# A nanobody meets the helix and strand of RidA

A methionine sits between two aspartates on a short helical stretch of the enamine deaminase RidA from an unclassified Chloroflexota, offering a greasy handhold in acidic surroundings. Nearby runs a strand. Together they form the site for a 125-residue nanobody.

The target: MPDRQLYSTRTKWEFQIGYSRAVRDGEHVRLAGTAGLDDNGAPVPGGAAAQMRRAFEIAERALKEVGARFEDVVMTRIYVKDATDIMDVSVVHGEVFRDIRPATTIVQAGFVDPGILVEIEMEALVRH

The starting nanobody: QVQLQESGGGLVQAGGSLRLSCAASGRLLDEAIVGWFRQAPGKEREFVAAILLADGKTKYVDSVKGRFTISRDNSKNTVYLEMNSLKPEDTAVYYCGAVEFTKYGGRIRIVGLYWGQGTQVTVSS

Predicted structure:
């Protein structure tokens, strides 16, 4: 079997709980839940749109590290804290995925960090 | 199919006021969000304000808090944006948008997404 690729951002939790930011197994890529955090681990200012744009920056880096790109994404899951942010996060999703059009699920969810307003997951299929 | 029509834009002096209206051609679901977005030349479309029709909960971008007020009149299928203390940096095309959704447990399903054509707001110094 080909070896699986694991991508880590080297947080302490990744090693303690056996967690990877992204996993590629053959053509399949899974990106773990990604929030819009600055380099100090705090949610960026500017509300849900700003957090989601930041989360996409982090996600794009993780995808590239395993040889994928946004054009390979087939599924997105958006976790949103407040219903009033649904339209805003949907607009930001469209800025990236308008022409890619992955299958998309939106879930209203609570976050342990009360400053987090949105989190995203992605699945990709990479063609050779 | 719901259509949205903005009105109330125009030219105004800095410090002035305008009220934008967003009229829907039919009744939106109670689980709908109506929002205002704006786009200045050469910039990305920016969130301004939103209201959840079910309970009237509102949200604003920080740069307009205390100056802009979003409100609704459900009997007229209309949402308003009252803009006070206008600044030249508020100059943009203002778009009304609406998303209808259903919610079951934590899952949200978008069942309608609508945009208006936009109305120009120009704030001169």
């Amino acid at each position: 079997m080909p070896d699986r690729q694991l991508y880590s951002t080297r947080t302490k939790w990744e090693f303690q709980i056996g967690y990877s930011r992204a996993v590629r197994d053959g053509e399949h890529v899974r990106l773990a839940g990604t929030a819009g955090l600055d380099d100090n681990g705090a949610p960026v200012p500017g509300g849900a749109a700003a957090q989601m744009r930041r989360a996409f920056e982090i996600a794009e880096r993780a995808l590239k590290e395993v040889g994928a790109r946004f054009e390979d994404v087939v599924m997105t899951r958006i976790y949103v804290k407040d219903a009033t942010d649904i339209m805003d996060v949907s607009v930001v999703h469209g800025e990236v995925f308008r022409d890619i059009r992955p299958a998309t699920t939106i879930v209203q969810a609570g976050f342990v960090d009360p400053g987090i307003l949105v989190e995203i997951e992605m699945e990709a299929l990479v063609r050779h | 199919q719901v259509q949205l029509q903005e009105s109330g834009g125009g030219l105004v002096q800095a410090g002035g006021s305008l009220r934008l209206s967003c009229a829907a051609s039919g009744r939106l679901l109670d689980e709908a969000i109506v929002g205002w977005f704006r786009q200045a030349p050469g910039k990305e479309r920016e969130f301004v304000a939103a209201i959840l029709l079910a309970d009237g909960k509102t949200k604003y971008v920080d740069s307009v808090k205390g100056r802009f007020t979003i409100s609704r009149d459900n009997s007229k299928n209309t949402v308003y944006l009252e803009m006070n203390s206008l600044k030249p940096e508020d100059t943009a095309v203002y778009y009304c948008g609406a998303v209808e959704f259903t919610k079951y447990g934590g899952r949200i399903r978008i069942v309608g997404l609508y945009w208006g054509q936009g109305t120009q707001v120009t704030v001169s110094s």

Numbering runs sequentially along each chain, without an antibody scheme. Every structure here is computed, and every gain, loss or tie is an estimate rather than a measurement.

At the start, the binder's F37, V99 and W115 surround that methionine, target M87. Its CDR2 lysines K57 and K59 pair with target D82 and D85, while CDR3 lies along target I106 to Q108. Each step applies a set of substitutions to the running best, initially this starting design.

## CDR3 along the strand

If G106A/I108P/Y114N is made, would you call the result a stronger or weaker binder? Much weaker, by prediction, with no reliable pose. Binder G106 and I108 originally make backbone hydrogen bonds to target Q108 and I106, and I108 also rests against all of target I86, I106 and Q108. Proline lacks a backbone NH and fits poorly in paired strands, making it the likeliest culprit of the three.

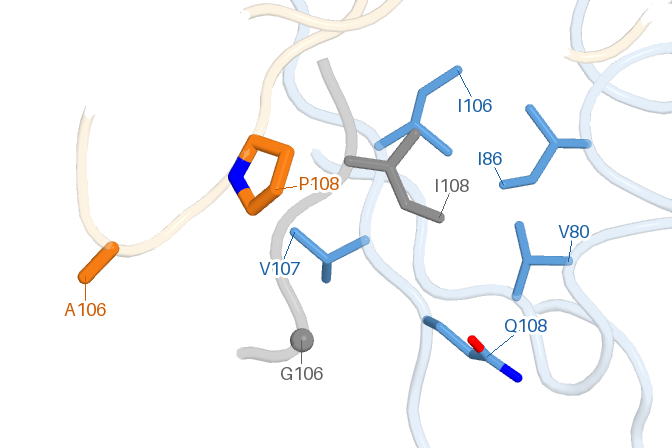
Binder I108P and G106A near target I86, I106 and Q108, with old side chains gray, new ones orange and target residues blue. These views use one predicted model apiece and draw its polar contacts as dashes; only those that persist from model to model count as bonds in the text.

Would the K103R/G106N variant bind more weakly than the running best, or more strongly? More strongly, the prediction says, and it becomes the running best. Binder R103 keeps the lysine's hydrogen bond to target Q108. Binder N106 preserves the backbone bond to Q108 and adds contact with target V107, which may account for the gain.

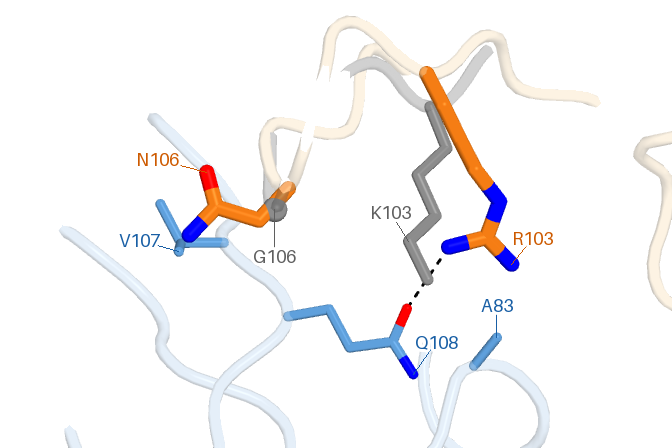
Binder G106N and K103R beside target V107 and Q108.

What would you expect from R103L/I108F? Expect far weaker binding, as the model finds no dependable pose. Leucine at binder 103 cannot replace the side-chain hydrogen bond to target Q108, and phenylalanine may be too bulky where binder I108 fits against target I86 and I106. Either could be responsible.

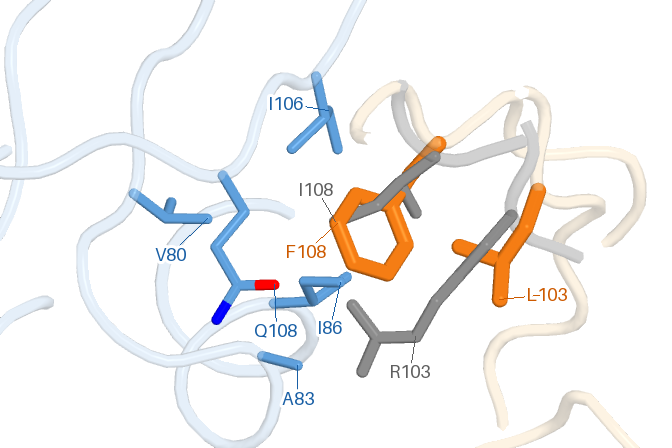
Binder I108F and R103L with target I86, I106 and Q108.

Does F101G/R107L make a stronger or weaker binder? Weaker, by prediction. Binder F101 covers target I86, and glycine gives up that contact. Position 107 only grazes the target strand as either arginine or leucine, so the missing ring is the more plausible cause.

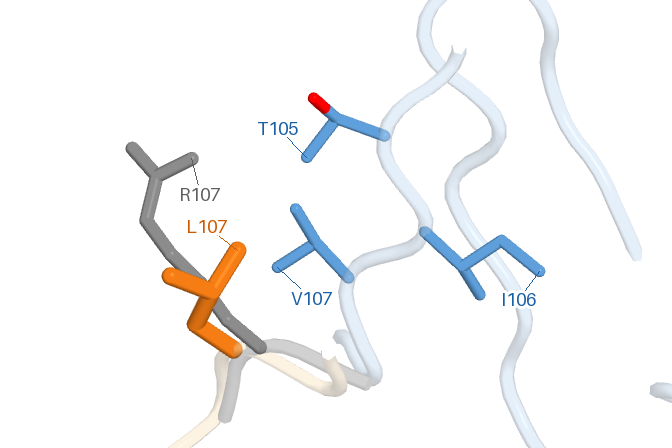
Binder R107L alongside target T105, I106 and V107.

## The helix around M87

Would A32G/I33E/F101W/R107I bind more weakly or more strongly? More strongly in the model, and all four substitutions carry forward. The larger ring of binder W101 reaches target A83 as well as I86. Binder E33 trades its I86 contact for M87, hydrogen bonding to that residue's backbone while still touching T84.

Binder L52 also settles against target A83 and T84, though W115 leaves M87. Binder G32 and I107 contribute little direct contact. Better coverage of the helix may explain the gain, but no substitution can claim it alone.

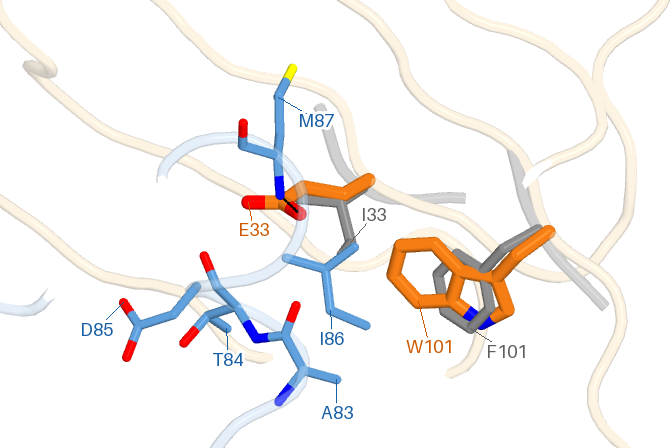
Binder I33E and F101W against target A83 through M87.

What should we expect from E33V/K59F/V99Y? A large predicted loss, with no trustworthy pose. The substitutions remove the groups behind binder E33's hydrogen bond to target M87 and binder K59's salt bridge to target D85. Tyrosine may also crowd M87 where the small binder V99 used to fit.

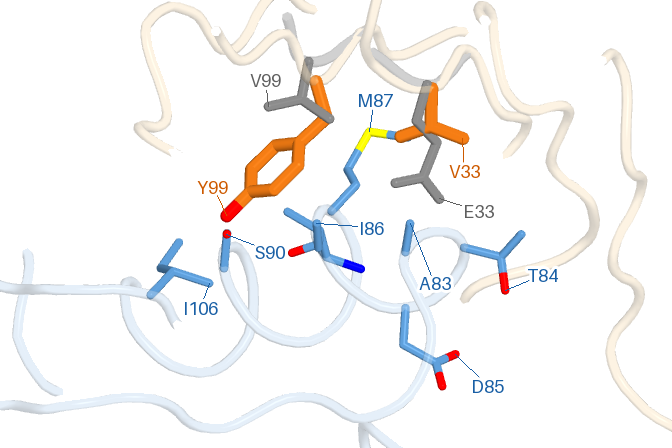
Binder E33V and V99Y, laid onto the earlier design's pose, near target T84, I86 and M87.

With G35D/L52R/V99I, is the binder stronger or weaker? Much weaker, as computed. Binder D35 touches target M87 but brings a negative charge close to target D88, probably a repulsive pairing. Binder R52 loses leucine's snug fit on target A83 and T84, and binder E33 lets go of M87. Binder I99 keeps its M87 contact, so it is a less obvious suspect.

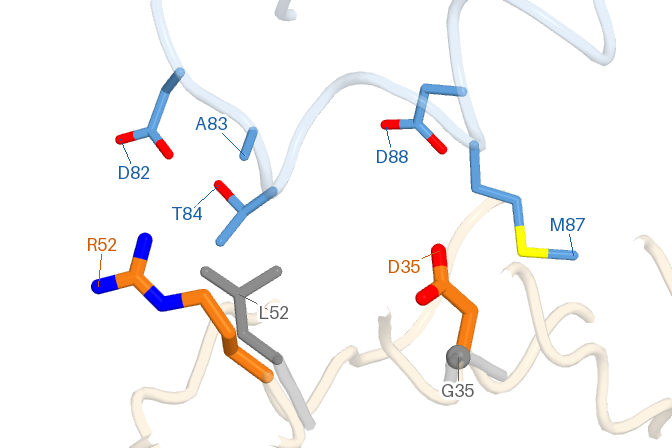
Binder L52R and G35D near target D82, T84, M87 and D88.

## CDR2 and the strand edge

Would K57Y/N106L bind more weakly than the running best, or more strongly? More weakly, the model suggests. Binder Y57 loses the salt bridge to target D82 and only brushes T84. Binder L106 retains the backbone bond to target Q108. The visible loss is at 57, although the leucine may carry a cost of its own.

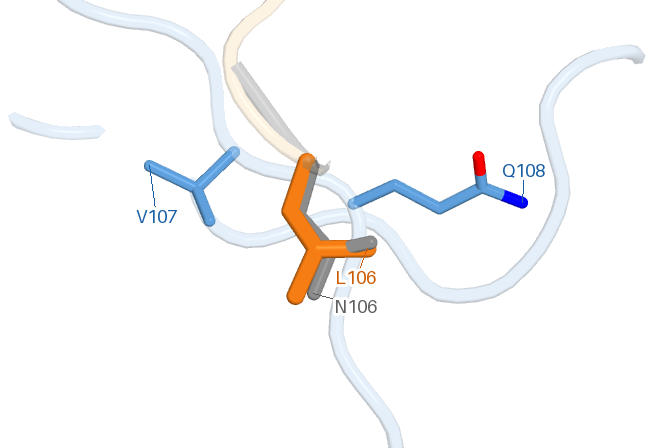
Binder N106L next to target V107 and Q108.

What would you expect if L52F/G97N is applied? Much weaker predicted binding. Binder F52 still lies on target A83 and T84, and N97 hardly reaches target M87 and V91. Elsewhere, binder E33 loses its hydrogen bond to M87 and K57 disengages from target D82 and T84, while K59 gains a salt bridge to target D88. The added bulk may be shifting the nanobody's seat on the helix.

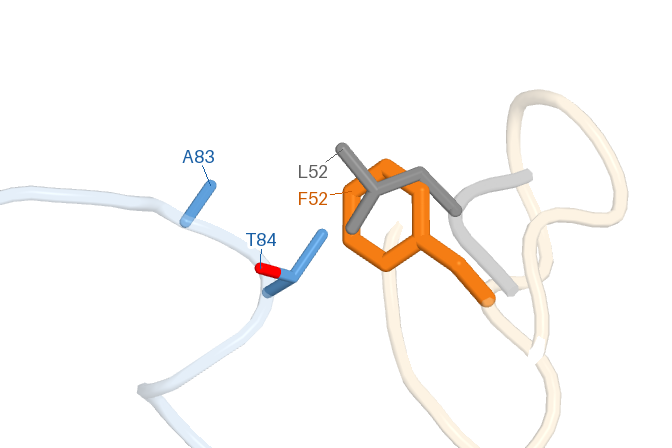
Binder L52F over target A83 and T84.

## CDR3 facing the helix

If V99L/Y104R is made, would you call it stronger or weaker? Stronger, by prediction, giving a new running best. Binder V99 touches only target M87, whereas the longer leucine spans I86 and M87, even as binder L113 loses its M87 contact. Position 104 has no lasting target contact before or after, so the extra nonpolar reach at 99 is the more likely explanation.

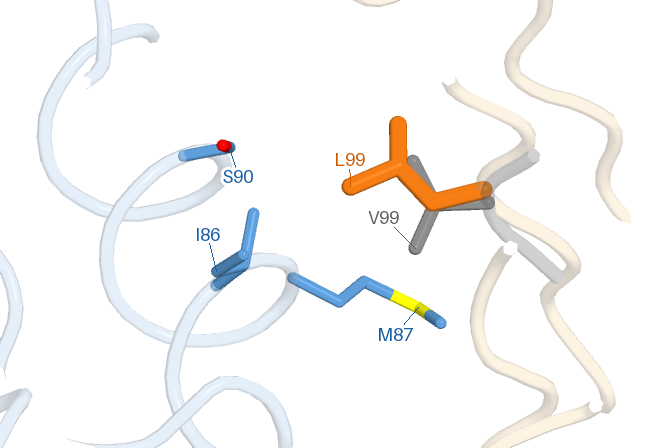
Binder V99L beside target I86, M87 and S90.

Would E33A/L53T/W101Y/L113F bind more weakly or more strongly? Probably neither: the prediction is roughly equal, and the running best stays. Binder A33 gives up the hydrogen bond to target M87, and Y101 keeps target I86 but loses A83. Binder F113 gains target M87 and V91, while T53 stays out of contact. The gains might offset the losses, or both might be minor.

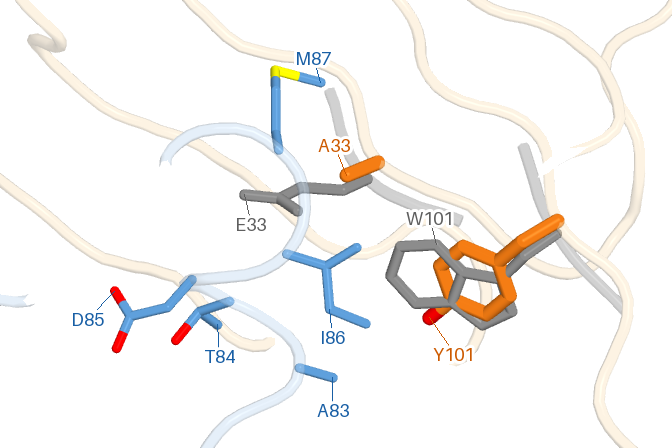
Binder E33A and W101Y near target A83, I86 and M87.

What would you expect from V111K/G112R? Roughly unchanged binding in the model, so neither is kept. These binder positions have no sustained target contact before or after, and binder W101 slips off target A83. Positive charge seems to offer little without an acidic partner in reach.

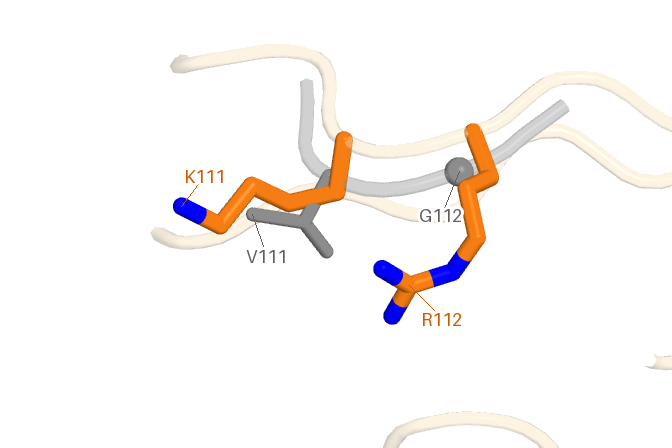
Binder V111K and G112R, with no target residue close enough to be drawn.

Does E33A/L53T/W101Y/I107V give a stronger or weaker binder? Neither; it is predicted to be comparable and is set aside. Binder A33 and Y101 again shed the M87 hydrogen bond and the A83 contact on the target, while V107 skims the strand as isoleucine did. Binder L113 returns to target M87. A tie without F113 suggests that the lost contacts are dispensable.

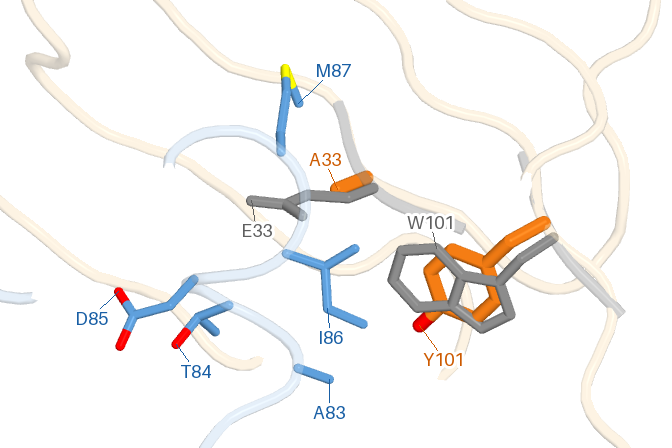
Binder E33A and W101Y facing target A83 through M87.

## The acidic rim and the nonpolar patch

Would K57F/T58I/N106L/I110L bind more weakly than the running best, or more strongly? More weakly, by prediction. Binder F57 forfeits the salt bridge to target D82, and I58 stays peripheral. Binder L106 and L110 retain their contacts with target Q108 and I106. An aromatic at 57 and leucine at 106 again arrive together, so their effects remain tangled.

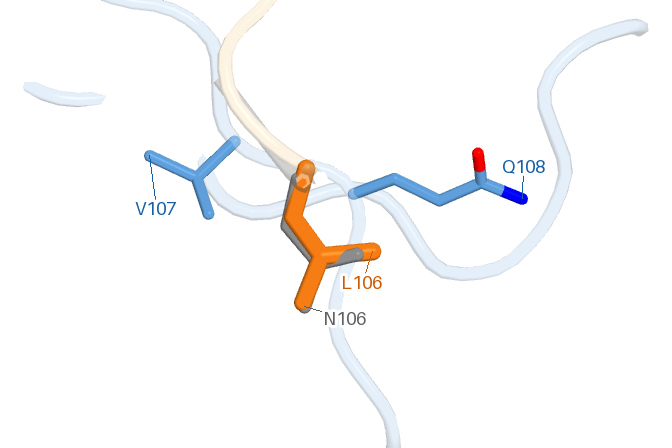
Binder N106L beside target V107 and Q108.

What would you expect from E33S/L99M/R103K? Expect stronger binding, the model says, and this becomes the running best. Binder M99 covers target I86 and M87 as leucine did, and the restored K103 still hydrogen bonds to target Q108. Binder S33 gives up the hydrogen bond to M87, and W101 loses target A83, but K59 now bridges target D82 as well as D85.

Removing a glutamate near these aspartates may help, as may methionine's flexibility. The alanine variants at 33 only tied, however, so charge removal is unlikely to be the whole story.

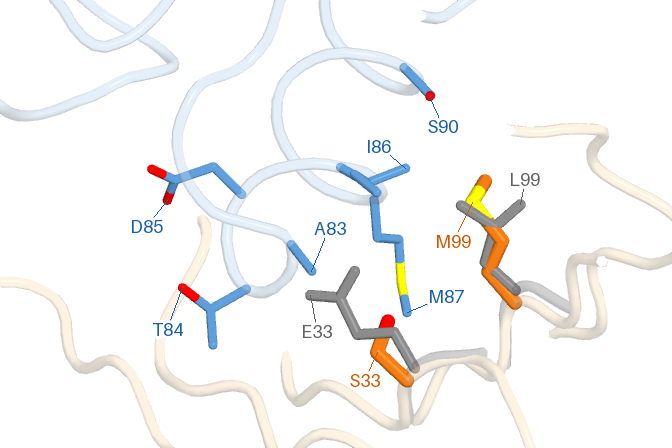
Binder L99M and E33S around target I86, M87 and S90.

With K57N/T58N, would you call the binder stronger or weaker? Neither; predicted binding is comparable, and the running best is unchanged. Both asparagines only graze target T84, and the salt bridge from binder 57 to target D82 disappears. That bridge appears expendable here, perhaps because binder K59 also reaches D82. This cautions against blaming the earlier losses on the salt bridge alone.

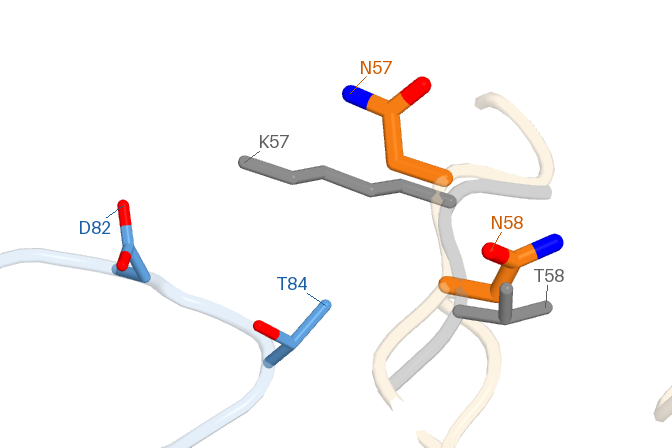
Binder K57N and T58N near target D82 and T84.

Would T58F/A98K/K103L/I107R bind more weakly or more strongly? More weakly, as modelled. Binder L103 loses the hydrogen bond to target Q108, and R107 gives up isoleucine's contact with target V107. Binder F58 and K98 remain marginal to the interface. New contacts, including binder M99 with target S90, apparently cannot compensate for the looser hold on the strand.

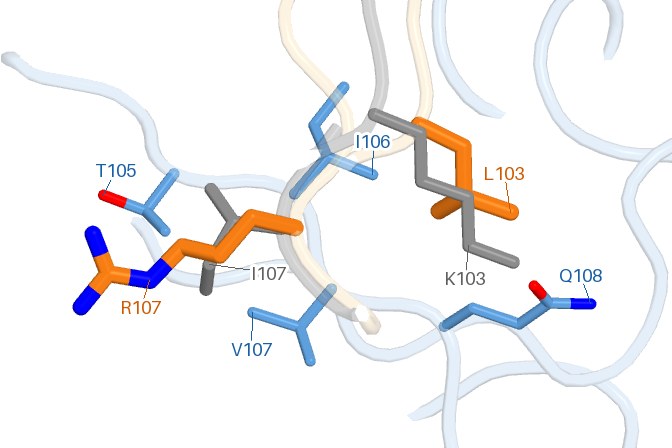
Binder I107R and K103L along target T105 through Q108.

What would you expect from L52H/T58A/K59T/A98N? Far weaker predicted binding. Binder T59 can hydrogen bond to target D85, but it loses lysine's salt bridges to D82 and D85. Binder H52 still touches target A83 and T84, now with a more polar side chain, while A58 and N98 have only glancing contacts. The lost charge pairing is a plausible cause, though it is not isolated.

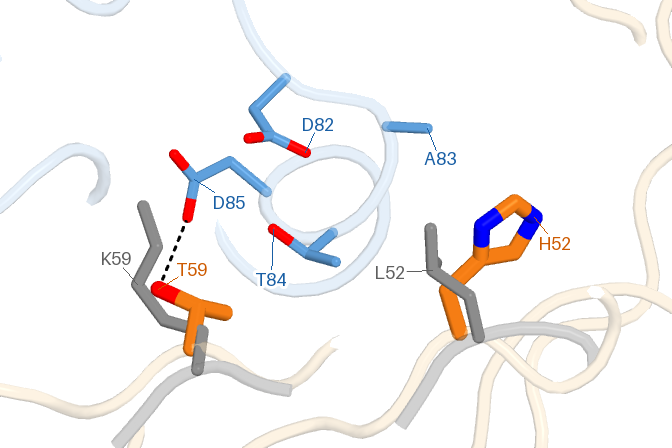
Binder K59T and L52H beside target D82 through D85.

## What this site asks of a binder

The best design overall comes from the E33S/L99M/R103K step. It differs from the start by A32G/I33S/V99M/F101W/Y104R/G106N/R107I and is predicted to bind far more strongly, with a confidently modelled interface.

Its sequence: QVQLQESGGGLVQAGGSLRLSCAASGRLLDEGSVGWFRQAPGKEREFVAAILLADGKTKYVDSVKGRFTISRDNSKNTVYLEMNSLKPEDTAVYYCGAMEWTKRGNIIRIVGLYWGQGTQVTVSS

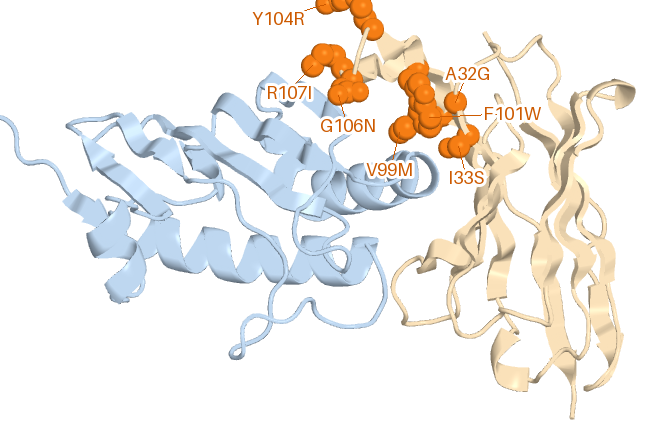
The whole final complex, with the target pale blue, the binder pale orange and side chains that differ from the start as orange spheres.

On the helix, the predictions favor nonpolar coverage. Binder 99 suits methionine or leucine spanning target I86 and M87, and 101 suits an aromatic ring on I86. Binder L52 rests on target A83 and T84, while framework residues F37, F47 and W115 cover target M87, D88 and V91 between them.

Along the strand, they favor keeping the backbone bonds from binder N106 and I108 to target Q108 and I106. Lysine or arginine at binder 103 supplies a hydrogen bond to Q108, and isoleucines at binder 107, 108 and 110 cover target V107 and I106. At the acidic rim, they favor binder K59 facing target D82 and D85, with more latitude at 57 and 33.

The predictions discourage proline or a bulky ring at binder 108, glycine at 101, tyrosine at 99, leucine at 103 or 106, aromatics at 57, replacements for L52 or K59, and an acid near target D88. Each was tried alongside other substitutions, so these are warnings about combinations, with the individual causes inferred.